Side-chain replacements in a minibinder against ribonuclease VapC

The target was ribonuclease VapC from Methanoregulaceae.

Target sequence: MMDRSSGKRRKIPIAYLLDTWVWIEYFEGRSQEARQYIEGCEDLCISAITLAEVSQKYASYGVGKVENRIADMLRRSPLIPVDRRIATLAGMLRHREIPGGMADAIILATARLGHHVIVTGDQHFQDIPDVVFIRHT

Starting binder sequence: NDDEYLTDEEAAAFVEVIREALAAGRRVRPPEFARALLRAIRAQGGPLSPEELRRLAREVLRRL

In silico complex, binder last:
């Protein structure tokens, strides 16, 4: 292995980027690890794509439920919009056949550009390095 | 700052130790831990294996 000056390098991470899977498992009470991140950590962030997916998940329960879920998320964590740089990178990552859909590509692009640690239990991220993979409990 | 980068191997150890700590109920702030880990790595006299990196990361986190 080469020394530190010649190896691959990543900026130190700034926050935990919790993906949609983590938020849904937290809301459903199915993961103690999700609860520990959401309730126990201070440096969180949320992608706008996760708001869309949570809204979709709870849409059949009515607007009040959707609004309550979204409000709870935003009280706990700042929102990162899908801006031009994130959207463009996400499309390029998706072209390289990343497993999962465009939402996963947006999460990955957001983390890469913002230097965040992705936290997920979604198997689509199993081959992505430097992701914190958590489980049901 | 020039010292705010991790190698792929260092990042892997960092992430693994964060997961272990959070499973044990410890809060971890990523930038604080990463900076402390970088300082400890710089204090080493040579390259570290993945196992040595994880051991160092656990020790660093215990001291925070």
């Amino acid at each position: 292995m080469m020394d530190r000056s010649s190896g691959k390098r990543r900026k130190i991470p700034i926050a935990y980027l919790l993906d949609t899977w983590v938020w849904i498992e937290y809301f459903e009470g199915r993961s103690q690890e999700a609860r520990q991140y959401i309730e126990g950590c201070e440096d969180l962030c949320i992608s706008a794509i996760t708001l869309a997916e949570v809204s979709q998940k709870y849409a059949s329960y009515g607007v009040g439920k959707v609004e309550n879920r979204i409000a709870d998320m935003l009280r706990r964590s700042p929102l990162i919009p899908v801006d031009r740089r994130i959207a463009t990178l996400a499309g390029m990552l998706r072209h390289r056949e990343i497993p999962g859909g465009m939402a996963d590509a947006i999460i990955l692009a957001t983390a890469r550009l913002g230097h965040h640690v992705i936290v997920t239990g979604d198997q689509h991220f199993q081959d992505i390095p430097d992701v914190v993979f958590i489980r049901h409990t | 700052n020039d010292d705010e980068y991790l190698t792929d191997e260092e990042a892997a150890a960092f992430v693994e130790v964060i997961r272990e700590a959070l499973a044990a109920g410890r809060r971890v702030r990523p930038p604080e831990f990463a900076r402390a880990l970088l300082r400890a790595i710089r204090a080493q006299g040579g390259p570290l294996s993945p196992e040595e990196l994880r051991r160092l990361a656990r020790e660093v986190l215990r001291r925070l």

None of these binders was made or assayed, and all structures and effects on binding are computed predictions.

1. Arg19Phe exchanged a charged side chain in the binder's first helix for an aromatic ring. The starting design could not be placed reliably on the target, so Arg19 had no assignable partners. The replacement was expected to reduce affinity. The mutant's placement was also uncertain, leaving no contacts to explain the result.

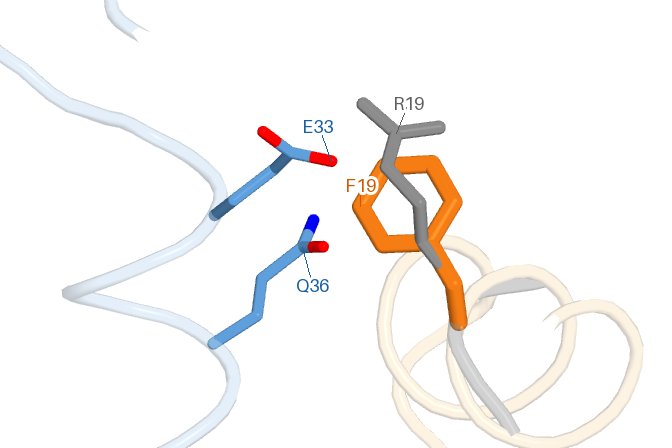
Arg19Phe near target Glu33 and Gln36, with the old binder laid onto the new pose, the old side chain gray, the new one orange and target residues blue. Dashes in these pictures mark polar contacts in a single prediction; the discussion ignores those that don't recur across predictions.

2. Arg29Lys kept the positive charge at a binder loop position whose contacts were undefined. Affinity was expected to stay about the same, and the starting design remained the running best. Lys29 formed a salt bridge with target Glu42, suggesting that this loop could face an acidic surface.

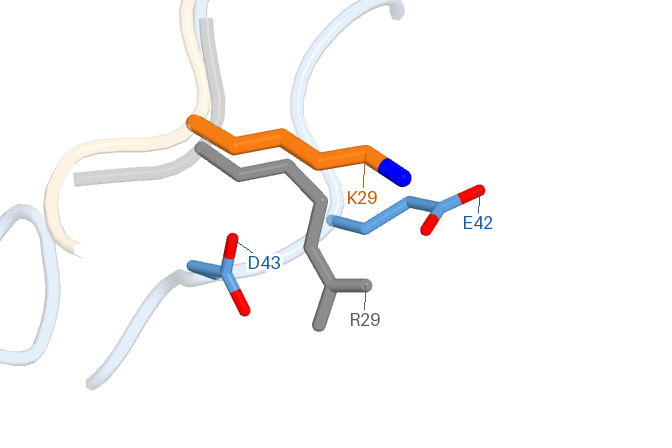
Arg29Lys beside target Glu42 and Asp43.

3. Arg29Leu made the same loop residue, still without defined partners in the running best, hydrophobic. This mutant was expected to be a weaker binder. It had no dependable pose, but the contrast with lysine suggested that the positive charge was useful.

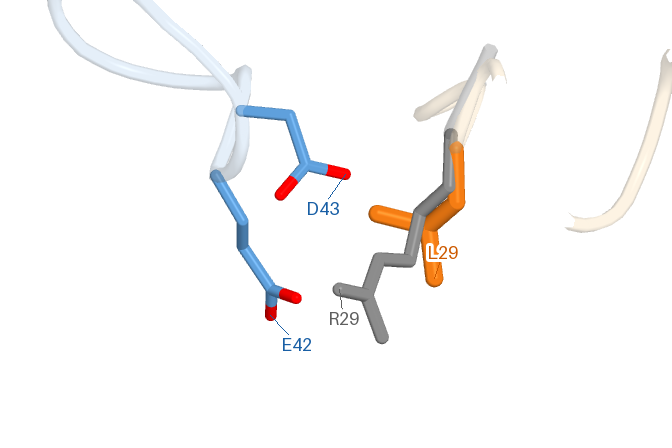
Arg29Leu beside target Glu42 and Asp43.

4. Tyr5Trp in the binder's strand was combined with Asp8Glu and Arg19Glu in its first helix and Ala34His in its second. None of the original residues had established contacts. Together the replacements were expected to reduce affinity. The binding geometry remained unresolved, and the charge reversal at position 19 could not be separated from the added bulk elsewhere.

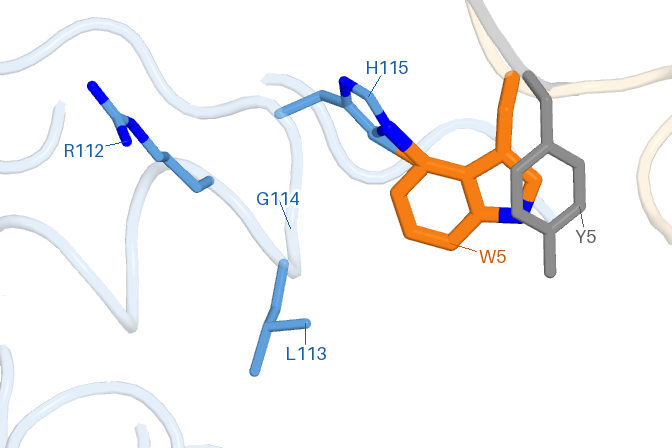
Tyr5Trp near target Arg112, Leu113, Gly114 and His115, with the old binder laid onto the new pose.

5. Arg39Lys shortened a basic side chain with no assigned partners in the binder's second helix. The replacement was expected to enhance affinity, and this mutant became the running best. The binder now had a definable interface, although Lys39 itself made no consistent contact with the target. The contacts therefore did not explain the gain, which may have been indirect.

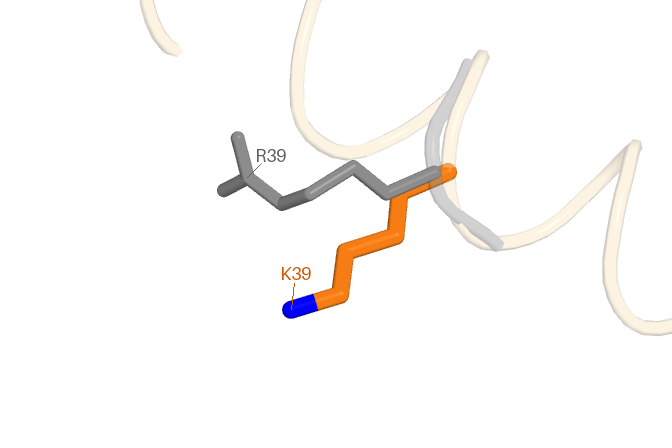
Arg39Lys, with no target residue near enough to be drawn.

6. Val28Leu lengthened a binder loop residue whose backbone hydrogen-bonded to target Tyr16. Compared with the running best, the mutant was expected to be a much weaker binder. It could no longer be positioned with confidence. Leucine offers the same backbone groups, so valine's smaller, branched shape may have helped hold the loop in place.

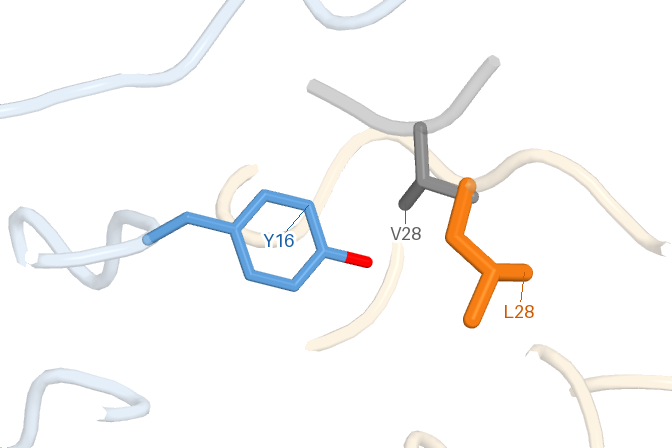
Val28Leu next to target Tyr16.

7. Phe14Tyr and Ile18Met altered the binder's first helix, where Phe14 rested against target Pro13 and Ile18 against target Tyr16. The pair was expected to reduce affinity. No reliable complex emerged. Either an added hydroxyl or a more flexible side chain could have disturbed this nonpolar packing, but neither was examined alone.

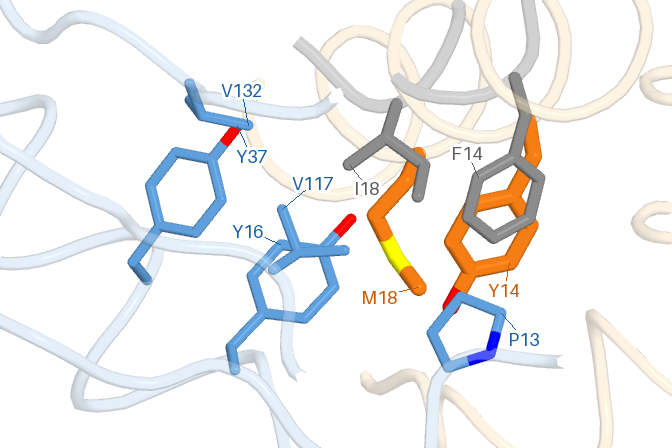
Phe14Tyr and Ile18Met among target Pro13, Tyr16, Tyr37, Val117 and Val132.

8. Arg29Ile placed a branched hydrocarbon in the binder's loop, where Arg29 now formed a salt bridge with target Asp43. Affinity was expected to fall sharply, and the mutant had no clear placement. Isoleucine, like leucine, cannot pair with a carboxylate, whereas lysine can. All three replacements thus pointed to a preference for positive charge here.

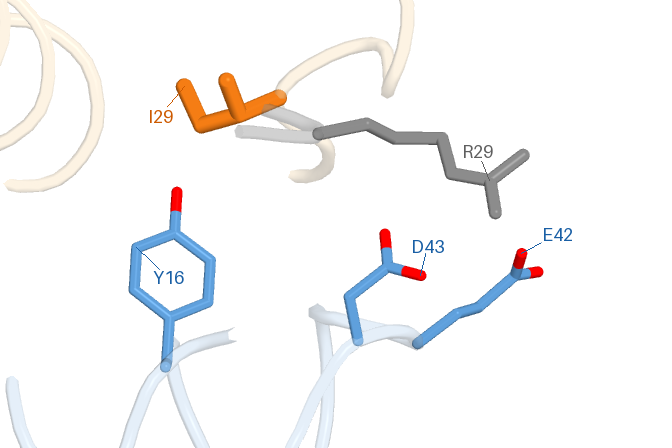
Arg29Ile near target Tyr16, Glu42 and Asp43, with the mutant laid onto the earlier design's pose.

9. Ile18Ala and Arg19Ser put small side chains at neighboring positions in the binder's first helix. Ile18 had lain against target Tyr16, while Arg19 had formed a salt bridge with target Glu33, touched Val132 and hydrogen-bonded to the backbone of Phe133. A much weaker binder was expected. Its pose was uncertain, but alanine and serine were probably too short to reach those partners.

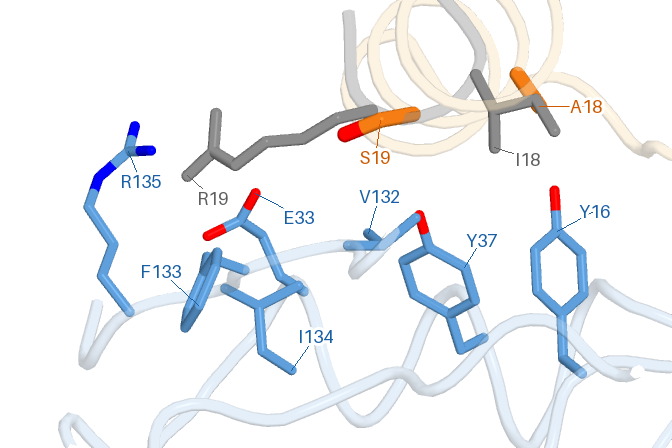
Ile18Ala and Arg19Ser facing target Tyr16, Glu33, Val132 and Phe133.

10. Tyr5Asp and Leu6Trp changed the binder's strand. Tyr5 had packed along target Arg9, Arg10 and Lys11 and made a backbone hydrogen bond to Arg4, while Leu6 had paired backbone to backbone with target Arg10. The replacements were expected to reduce affinity, and no trustworthy pose was found. Although aspartate might seem suited to such a basic stretch, losing the ring or accommodating tryptophan may have outweighed any attraction.

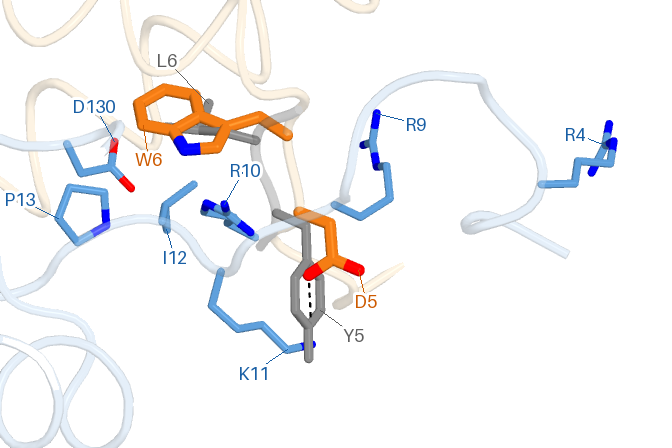
Tyr5Asp and Leu6Trp alongside target Arg4, Arg9, Arg10 and Lys11.

11. Arg35Ile replaced a residue in the binder's second helix that leaned on target Ile12. It was expected to reduce affinity greatly. With no dependable pose for the mutant, the cause was unclear. Facing a hydrophobic target residue was apparently not enough to make isoleucine suitable, perhaps because it lacks arginine's reach and is less favorable in a helix.

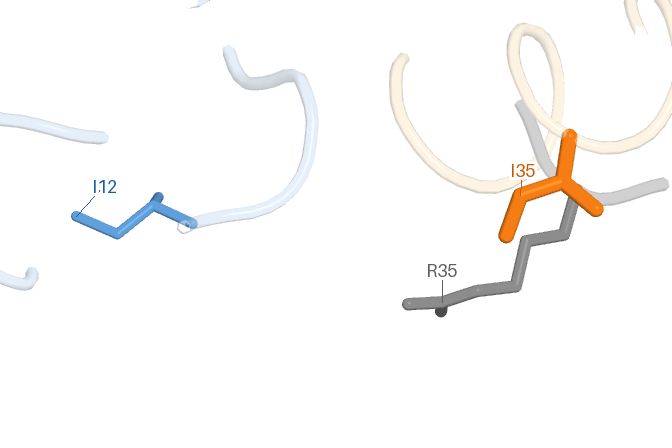
Arg35Ile next to target Ile12.

12. Tyr5Trp and Ile18Tyr enlarged two binder side chains, the first lying along target Arg9, Arg10 and Lys11 and the second against target Tyr16. This mutant was expected to be a far weaker binder, and its position on the target was unresolved. Crowding was possible at either site. Ile18 had now been made smaller, more flexible and larger without benefit, though always alongside another replacement.

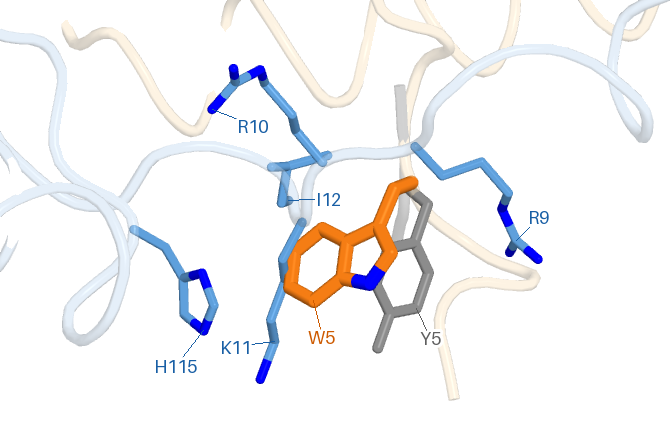
Tyr5Trp near target Arg9, Arg10, Lys11, Ile12 and His115, with the mutant laid onto the earlier design's pose.

13. Leu6Ile in the binder's strand came with Pro31Arg in its second helix. Leu6 had shared a backbone hydrogen bond with target Arg10, and Pro31 had rested on target Ile14. The pair was expected to enhance affinity greatly, and both joined Lys39 in the running best. Ile6 kept the backbone bond and added packing against target Ile12 and Pro13. Arg31 still touched target Ile14 and engaged Asp43 through packing, a salt bridge and a backbone hydrogen bond. Elsewhere, binder Leu22 and the Val28 backbone gained contacts with target Gly40, while binder Val15 moved from target Asp130, Val131 and Val132 to Val117. Isoleucine favors strands, and replacing proline frees a backbone NH for hydrogen bonding, so either change could have contributed.

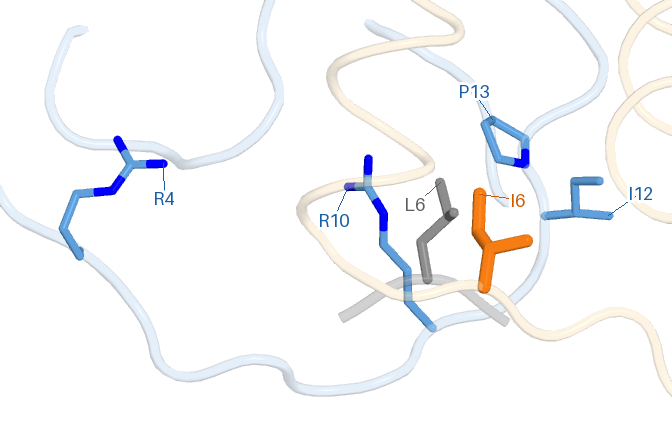
Leu6Ile among target Arg4, Arg10, Ile12 and Pro13.

14. Glu4Asp, Val15Asp, Ala23Arg and Arg31Gly were made together. In the binder's opening loop, Glu4 had touched target Lys11 and paired with the backbone of Ile12. In the first helix, Val15 had contacted target Val117, and Ala23 had grazed target Gln36. Arg31 had engaged target Ile14 and Asp43. The mutant was expected to be a stronger binder and became the running best.

Asp4 kept only the backbone bond, and Arg23 still just brushed target Gln36. Asp15 formed a salt bridge with target Arg10, hydrogen-bonded to Tyr16 and touched Val132. Gly31 gave up the salt bridge but kept the backbone bond to target Asp43 and added one to the backbone of Ile14. Binder Phe14 shifted from target Pro13 to Ile14, which binder Pro30 also reached. Binder Asp8 gained packing against target Lys8, while binder Val28 lost touch with target Cys41. Asp15's polar contacts and a closer backbone approach at Gly31 were plausible sources of the gain, though their shares were unknown.

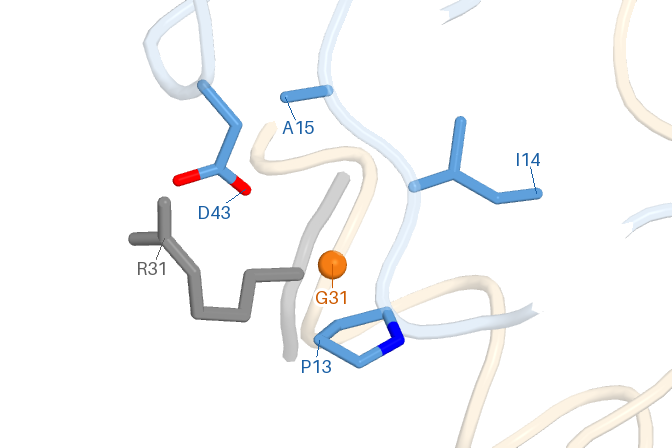
Arg31Gly beside target Pro13, Ile14, Ala15 and Asp43.

15. Asp8Asn and Glu10Leu in the binder's first helix accompanied Ala34Ile and Arg35Asp in its second. Asp8 had met target Lys8 through packing and a backbone hydrogen bond, while Glu10 had no regular partner. Ala34 had sat against target Ile12 and Ile14, and Arg35 had lightly touched target Ile12 and Pro13. The combination was expected to reduce affinity substantially, and it gave no reliable pose. Crowding at position 34 or charge reversal at 35 might have been responsible, but neither was isolated.

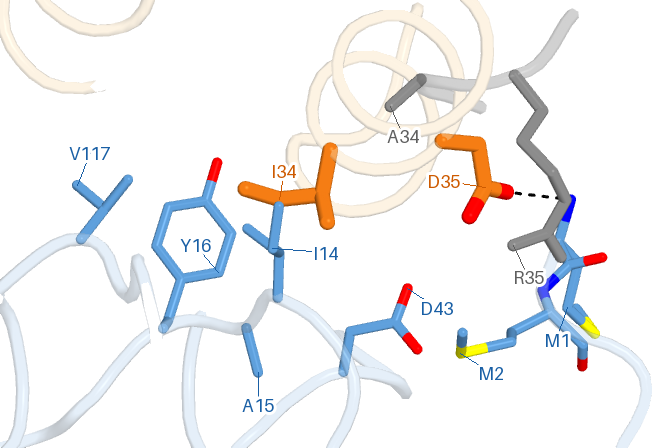
Ala34Ile and Arg35Asp with target residues including Ile14, Ala15, Tyr16 and Asp43.

16. Asp15Gln put a longer, neutral side chain in the binder's first helix, where aspartate had paired with target Arg10, hydrogen-bonded to Tyr16 and touched Val132. The mutant was expected to be a weaker binder and was not kept. Gln15 retained the contacts with target Tyr16 and Val132 and added packing against Tyr16, but lacked the salt bridge. Binder Asp8 left target Lys8 to pair with Arg10, and binder Phe14 slipped from target Ile14 back to Pro13. The charge at position 15 therefore seemed to matter both directly and in keeping nearby contacts aligned.

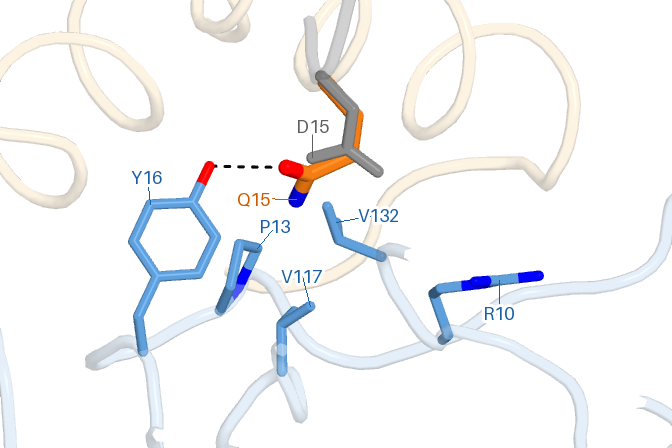
Asp15Gln among target Arg10, Pro13, Tyr16, Val117 and Val132.

The best design overall was mutant 14, which differed from the start by Glu4Asp, Leu6Ile, Val15Asp, Ala23Arg, Pro31Gly and Arg39Lys. It was expected to be a much stronger binder than the starting design, and its interface was predicted with confidence.

Final binder sequence: NDDDYITDEEAAAFDEVIREALRAGRRVRPGEFARALLKAIRAQGGPLSPEELRRLAREVLRRL

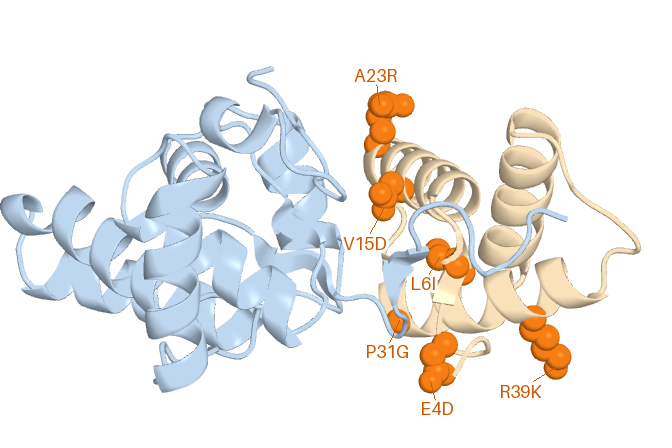
The whole final complex, with the target pale blue, the binder pale orange and side chains that differ from the start as orange spheres.

The predictions favored a binder whose residues 4, 6 and 8 paired backbone to backbone with target Ile12, Arg10 and Lys8, with tyrosine at 5 and isoleucine at 6. Nonpolar packing supported this pairing: binder Phe14, Pro30, Ala34 and Leu38 covered target Ile12 and Ile14, binder Ile18 met target Tyr16, and binder Leu22 lay against the target helix around Tyr37.

They also favored complementary charges, with aspartate at binder position 15 for target Arg10, arginine at 19 for target Glu33, and a basic residue at 29 for target Glu42 and Asp43. Valine suited position 28, and position 31 appeared to need an available backbone NH more than a side chain. Lysine was preferred at 39 for reasons the contacts did not reveal.

The single replacements to avoid were hydrophobic residues at 19 or 29, glutamine at 15, leucine at 28 and isoleucine at 35. Resizing Tyr5 or Ile18 and enlarging Ala34 also looked unfavorable, although that evidence came only from combined replacements.